Review of a minibinder against a Paenibacillus DUF2004 protein

A tyrosine near the start of the target's chain, at the end of a strand and just ahead of a short loop, marked one side of the binding site. The target was a DUF2004 domain-containing protein from Paenibacillus, possibly a single domain of it, and the binder was a 63-residue miniprotein. Nothing was measured in the laboratory: all structures and binding effects were computed.

Target sequence: MIAIEDFTRYGNCFFTFIYILGNIQYRSGVMFKTACSDEDFKKTFPMIQNTLLWLEQNIESINMLVENNLPPQADLTVFKEQQVVSFSLIINENHDPPEIHLAYGGDGVYLTATIIDKQLDFVGLNEYS

Starting binder: MTLLDKAPIRIDGEPIQVRIHENDDGTFNVILINKDTKEKEILYLDKEEFEDKIDELIELDNQ

Predicted starting complex, target first:
């Protein structure tokens, strides 16, 4: 189980951590929308821990849900059975559960999926050169 | 490795996607992608520059 000491602070609003998700090790980030003191982080940490545990327990179901909700432009043969390549958490000040942002695919063309309140909110195709 | 891949925010009216990579040497790449034009800017930042930039981007996102 991830511990508060596993997080590294960068600036007022951003922390990094290492997490294993589906037998793959990821380096990930938590971004706060407002300044987060060490005391604020300590108070928020149980929610972060619970979100990561939920993500770990549900990642395979989430991957299938994303696969079944691809935008029209996405090629299913490219994104079928894809593993998450990166993920991050975004925490709004307003007592909402953390947003989970997942990325799928490789260089140049990839998907982002947003989970809000344990439900798939958005899947978008992204392209950059 | 990718630490953040965030849905677009508005910077000066432009829809900008933010992606953050940490490099093996402890520096950071902050990648800004204009979703309308597909133009990409990569900022190559040391730790202190990154801390300042991420705080700036978050402030802009809150506007």
């Amino acid at each position: 189980m991830i511990a508060i000491e596993d997080f590294t602070r960068y600036g007022n609003c951003f922390f990094t951590f290492i997490y294993i998700l589906g037998n793959i090790q990821y380096r990930s980030g938590v971004m706060f929308k407002t300044a987060c003191s060490d005391e604020d982080f300590k108070k928020t940490f149980p929610m972060i821990q619970n979100t990561l545990l939920w993500l770990e327990q549900n990642i395979e179901s989430i991957n299938m849900l994303v696969e079944n909700n691809l935008p029209p432009q996405a090629d299913l043969t490219v994104f079928k059975e894809q593993q998450v390549v990166s993920f991050s958490l975004i925490i709004n000040e307003n007592h909402d559960p953390p947003e989970i942002h997942l990325a799928y695919g490789g260089d140049g063309v990839y998907l982002t999926a947003t989970i809000i309140d344990k439900q798939l909110d958005f899947v978008g195709l992204n392209e950059y050169s | 490795m990718t630490l953040l891949d965030k849905a677009p925010i508005r910077i000066d009216g432009e829809p900008i996607q933010v992606r953050i990579h940490e490099n093996d040497d402890g520096t950071f790449n902050v990648i800004l992608i204009n979703k309308d034009t597909k133009e990409k800017e990569i900022l190559y930042l040391d730790k202190e520059e990154f801390e300042d930039k991420i705080d700036e981007l978050i402030e802009l996102d809150n506007q």

That tyrosine was the target's Tyr10. In the starting model, the binder's helix ran past it and along the loop from Gly11 to Cys13, while the binder's first strand lay against the target's sheet. Each step made one mutation in the current lead, initially the starting binder, and was compared with that lead.

The first step changed phenylalanine 50 to histidine, and computed binding went down sharply. From the binder's helix, Phe50 had rested against the target's Tyr10 and Phe14. The variant could not be placed reliably on the target, which suggested that a smaller, more polar ring was a poor partner for this aromatic pair.

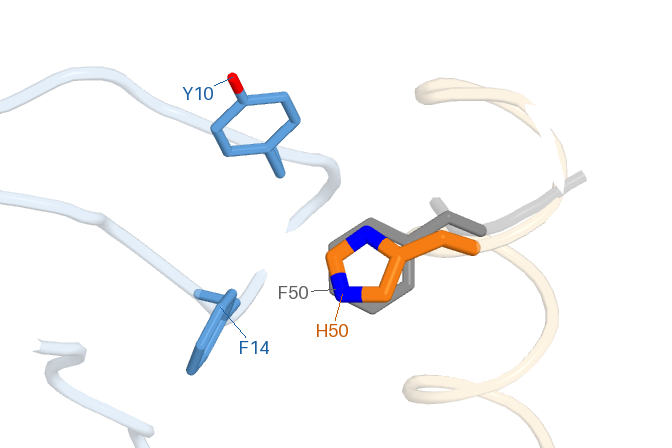
Phenylalanine 50 to histidine, overlaid on the earlier pose beside Tyr10 and Phe14, with the old side chain gray, the new one orange and target residues blue. In every panel, a dashed line is a polar contact in that particular model; some don't hold up in repeat predictions, and the text doesn't count them.

Changing phenylalanine 28 to tyrosine, in the binder's third strand, was predicted to be strongly deleterious. The ring still touched the target's Tyr10 and now hydrogen-bonded to it, and binder Lys38 gained a salt bridge to target Glu127. However, binder Glu51 lost its hydrogen bond to the target's Gly11 backbone, and binder Asp5 no longer packed against target Tyr110. Accommodating the hydroxyl may have disturbed the wider fit.

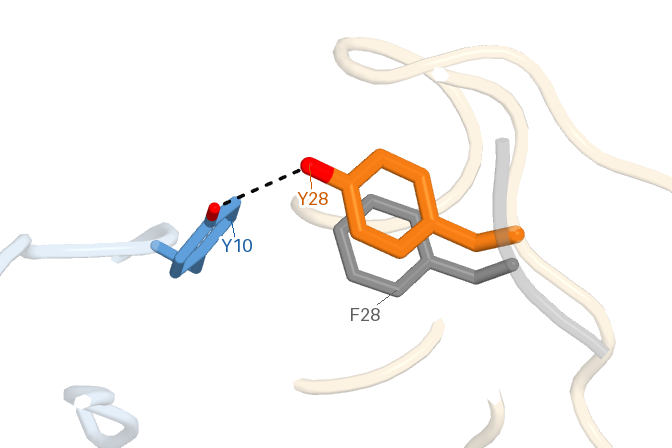
Phenylalanine 28 to tyrosine, with the target's Tyr10.

With alanine 7 to valine, in the first strand, predicted affinity was higher. Alanine had only grazed the target's His101, whereas valine reached Met31 and Ile90, a hydrophobic patch suited to a branched side chain that favors strands. The binder also shifted: its Leu3 left the target's Phe14 and Thr16 and formed a backbone hydrogen bond with Ser86, and its Leu4 met target Arg27. The benefit could have come from both the new packing and the repositioning. This variant became the current lead.

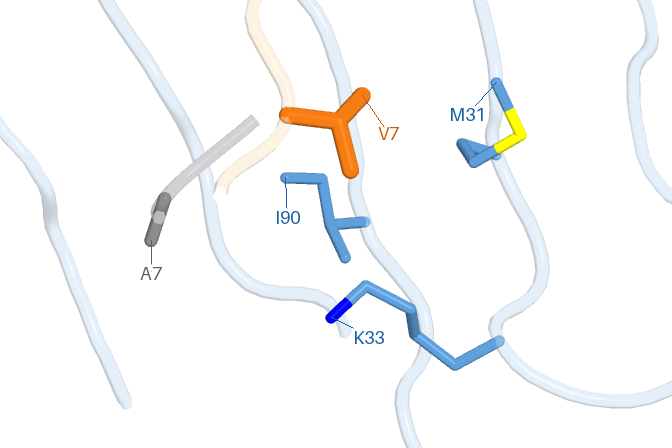
Alanine 7 to valine, with the old binder overlaid on the new pose near the target's Met31, Lys33 and Ile90.

Aspartate 5 to tyrosine scored below the current lead. In the shifted first strand, Asp5 had touched the target's Phe14 and hydrogen-bonded to Ser88. Tyrosine reached further, to Gly29 and Met31, but gave up that bond. Binder Leu3 also lost its backbone bond to target Ser86, and binder Leu4 came away from Phe14 and Ser28, so the bulky ring probably unsettled the strand.

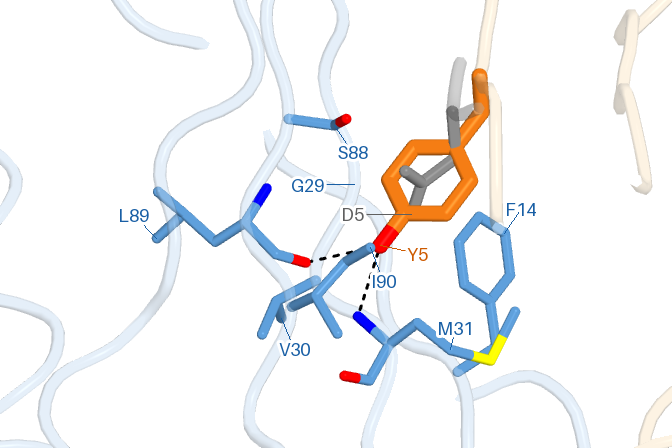
Aspartate 5 to tyrosine, among target residues including Phe14, Gly29, Met31 and Ser88.

The next step changed arginine 19 to phenylalanine, and computed binding went up. From the second strand, arginine had hydrogen-bonded to the target's Asn126 and the backbone of Tyr128, and had lain against Tyr128. Phenylalanine traded those bonds for packing across Tyr110, Asn126 and Tyr128. Binder His21 gained a hydrogen bond to Tyr110 and contact with Tyr128, while binder Leu3 also reached Tyr110. A flat ring apparently suited these tyrosines better than a flexible charged chain. The mutation joined Val7 in the current lead.

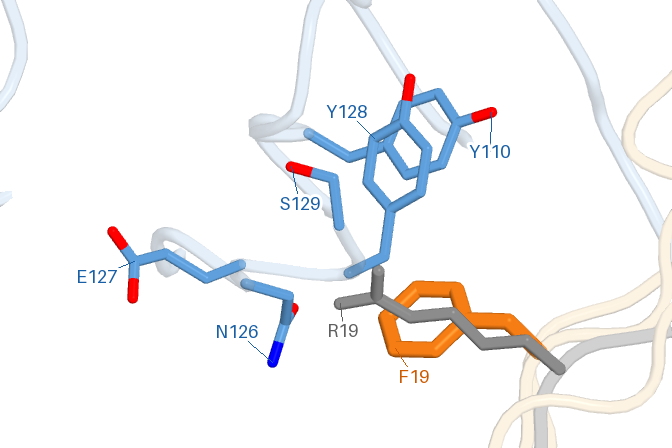
Arginine 19 to phenylalanine, with the target's Tyr110 and the stretch from Asn126 to Ser129.

Lysine 6 to methionine was predicted to be neutral and was not kept. This first-strand lysine had touched the target's Thr112, and methionine added Ser86, Phe87 and the stretch from His101 to Ala103. Losses elsewhere may have offset the broader packing: among other rearrangements, binder His21 moved its hydrogen bond from target Tyr110 to Tyr128, and binder Lys40 let go of target Ser129.

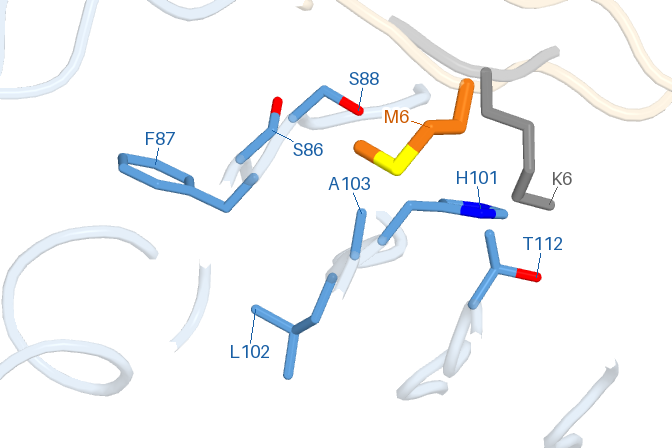
Lysine 6 to methionine, with target residues including Ser86, Phe87, His101, Ala103 and Thr112.

Leucine 3 to phenylalanine scored far below the current lead. Leucine had fitted against the target's Ser86 and Tyr110, with a backbone bond to Ser86, but phenylalanine merely brushed Arg27. Further along the strand, binder Val7 lost target Ile90 and binder Pro8 lost its backbone bond to target Lys33. The larger, stiffer side chain seemed to dislodge the strand despite being hydrophobic.

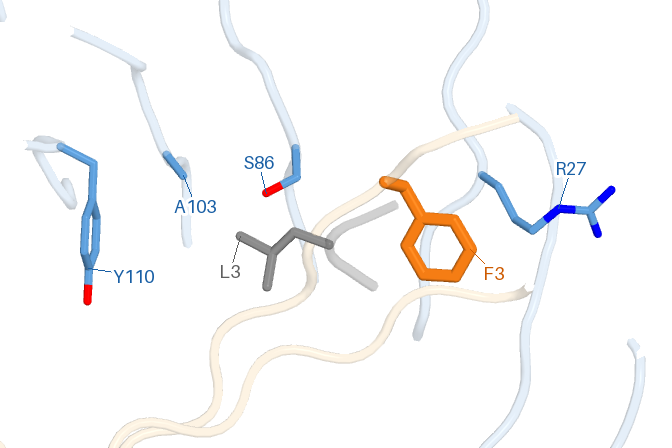
Leucine 3 to phenylalanine, with the target's Arg27, Ser86, Ala103 and Tyr110.

Computed binding hardly moved with lysine 47 to glutamate, so the lead stayed as it was. Both versions of this helix residue lay against the target's Tyr10, suggesting that the contact did not depend on the sign of the charge.

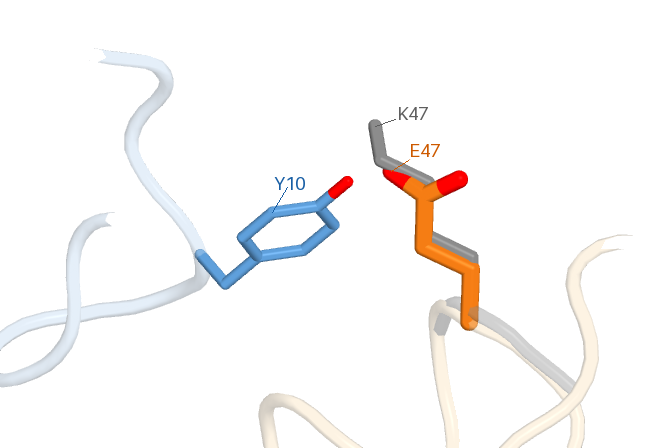
Lysine 47 to glutamate, beside the target's Tyr10.

Isoleucine 33 to valine, in the binder's third strand, scored level with the current lead and was left out. The shorter side chain gave up most of its contact with the target's Tyr128, so that contact probably contributed little.

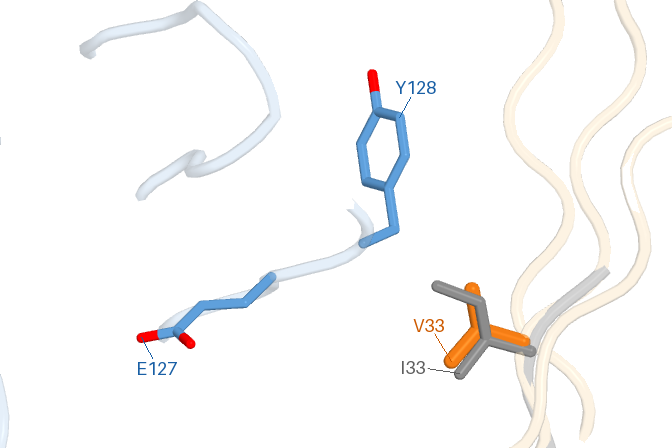
Isoleucine 33 to valine, near the target's Glu127 and Tyr128.

Proline 8 to glutamate also left predicted affinity about the same and was not adopted. This first-strand position hydrogen-bonded to the target's Lys33 through its backbone, which either residue could supply. Binder Val7 gained contact with Lys33, to no evident benefit.

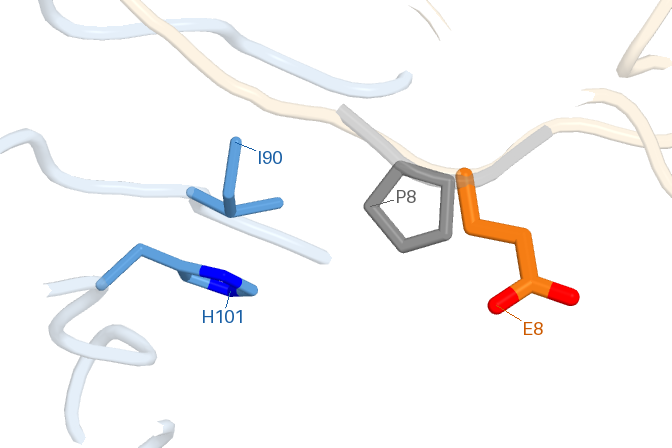
Proline 8 to glutamate, with the target's Ile90 and His101.

For glutamate 22 to proline, predicted affinity was much lower. Glu22, in the second strand, had lain along the target's Arg27 and formed a salt bridge with it, and the variant had no dependable binding pose. Proline removed the charge and could also have distorted the strand, and this step could not separate the two effects.

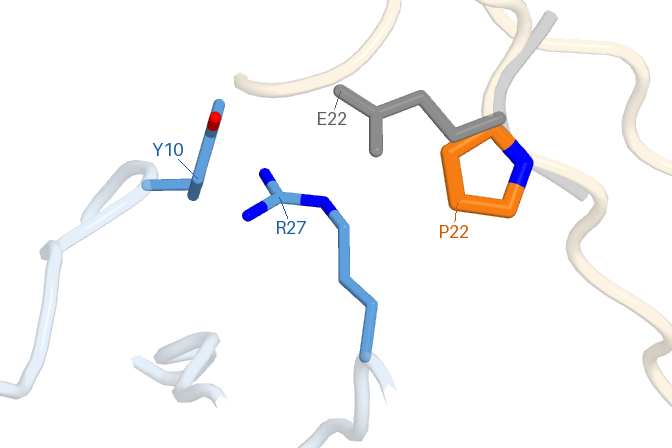
Glutamate 22 to proline, overlaid on the earlier pose with the target's Tyr10 and Arg27.

Leucine 4 to aspartate sent computed binding steeply down. Leucine had nestled against the target's Phe14, Thr16 and Arg27 while its backbone paired with Gly29. Aspartate held no lasting contact, the binder shifted, and its Leu3 lost target Ser86 and Tyr110. New contacts at the target's Glu127 and Tyr128 did not compensate. A short, charged side chain was probably unable to replace the nonpolar packing that seated the strand.

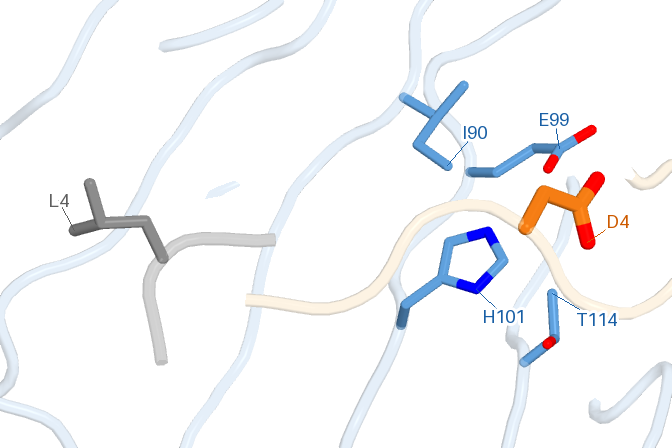
Leucine 4 to aspartate, with the old binder overlaid on the new pose and the target's Ile90, Glu99, His101 and Thr114.

Aspartate 55 to leucine was predicted to be highly deleterious. From the helix, Asp55 had touched the target's Asn12 and hydrogen-bonded to both its side chain and its backbone. Leucine's side chain could make neither bond, a likely reason that the model found no convincing placement for the variant.

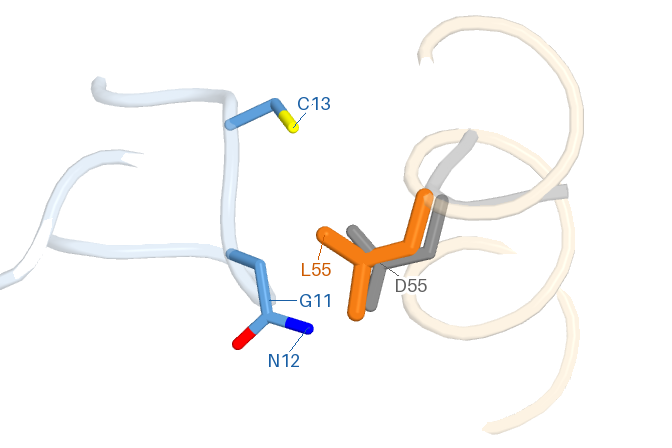
Aspartate 55 to leucine, overlaid on the earlier pose at the target's Gly11, Asn12 and Cys13.

One helical turn away, glutamate 51 to valine made no appreciable difference to computed binding and was not retained. Valine kept contact with the target's Tyr10 but lost Gly11, so neither that reach nor the negative charge appeared necessary.

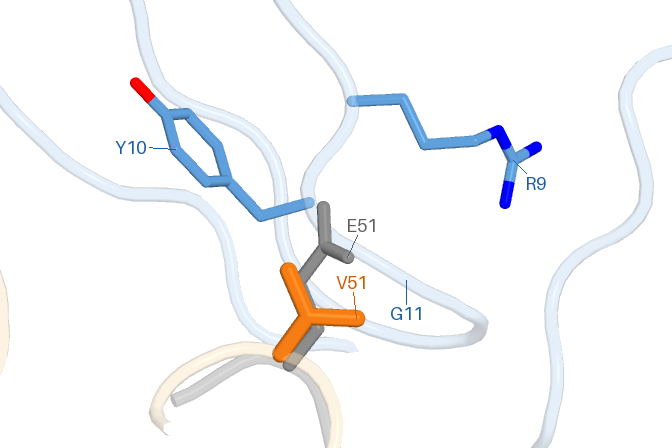
Glutamate 51 to valine, with the target's Arg9, Tyr10 and Gly11.

Phenylalanine 50 to tyrosine scored far below the current lead. The packing against the target's Tyr10 and Phe14 gave way to an uncertain pose, as it had with histidine. One replacement was larger and the other smaller, but both added polarity, which pointed to a preference for a wholly nonpolar ring.

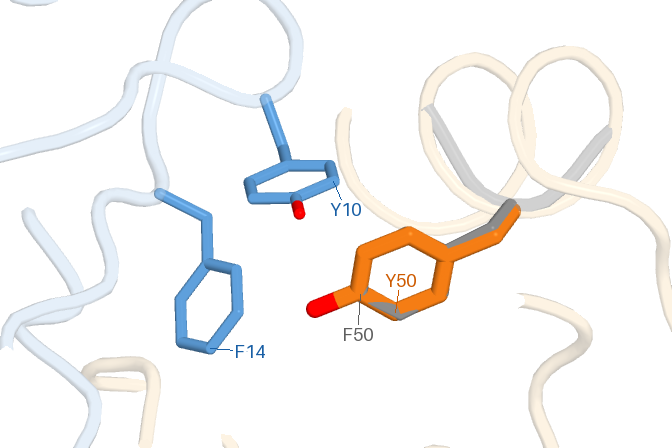
Phenylalanine 50 to tyrosine, overlaid on the earlier pose with the target's Tyr10 and Phe14.

With aspartate 55 to methionine, predicted affinity was again much lower, and no reliable pose emerged. Methionine is more flexible than leucine, but it likewise lacked the carboxylate that had bonded to the target's Asn12.

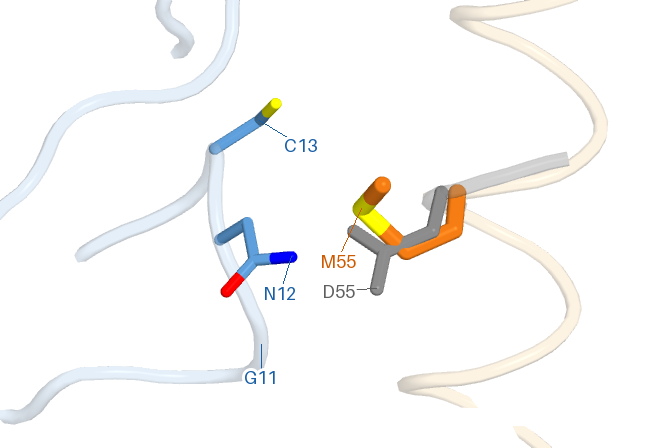
Aspartate 55 to methionine, at the target's Gly11, Asn12 and Cys13.

Lysine 47 to glutamine was predicted to be neutral, and the lead kept its lysine. Glutamine also rested on the target's Tyr10. Positive, negative and uncharged residues had now fared alike here, perhaps because each offered a similar hydrocarbon stem.

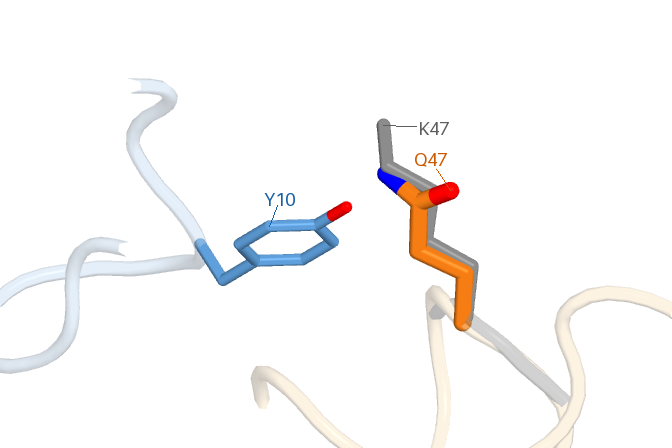
Lysine 47 to glutamine, beside the target's Tyr10.

When the mutation was aspartate 55 to threonine, computed binding went down heavily. Threonine scarcely reached the target's Asn12 and made neither of aspartate's hydrogen bonds. Across the interface, binder Phe19 and His21 lost their interactions with target Tyr110, and binder Lys40 no longer packed on Ser129. Polarity alone seemed insufficient, as all three replacements lacked the carboxylate's reach to Asn12 as a hydrogen-bond acceptor.

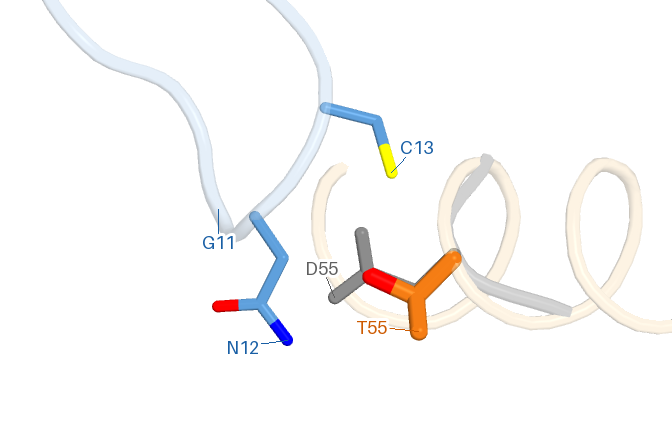
Aspartate 55 to threonine, at the target's Gly11, Asn12 and Cys13.

The best design overall carried two mutations, alanine 7 to valine and arginine 19 to phenylalanine. Its predicted affinity was far higher than that of the starting binder, and its interface was modelled with confidence.

Final binder: MTLLDKVPIRIDGEPIQVFIHENDDGTFNVILINKDTKEKEILYLDKEEFEDKIDELIELDNQ

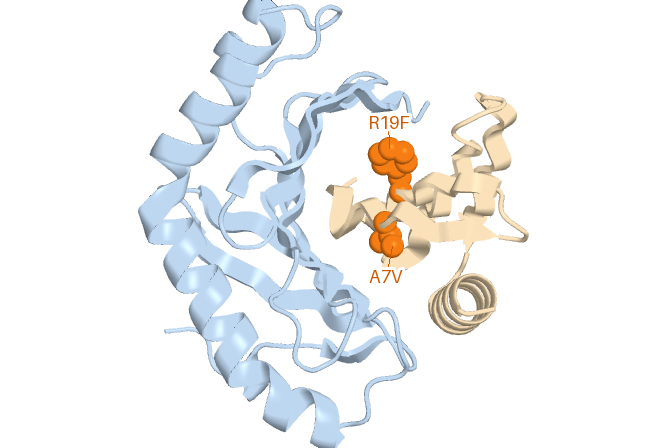
The whole final complex, with the target pale blue, the binder pale orange and the side chains that differ from the start as orange spheres.

The predictions favored a closely seated first strand, with binder Leu3 against the target's Ser86 and Tyr110, Leu4 against Phe14, Thr16 and Arg27, Asp5 bonded to Ser88, and Val7 on Met31 and Ile90. They favored phenylalanine at binder position 19, against the target's Tyr110 and Tyr128, and at positions 28 and 50, against its Tyr10. The polar anchors to preserve were binder Asp55 at the target's Asn12 and, less certainly, binder Glu22 at its Arg27. Binder positions 6, 8, 33, 47 and 51 tolerated the changes tried without a predicted gain. The changes to avoid were bulky rings at 3 and 5, a negative charge at 4, proline at 22, polar rings at 28 and 50, and loss of the carboxylate at 55.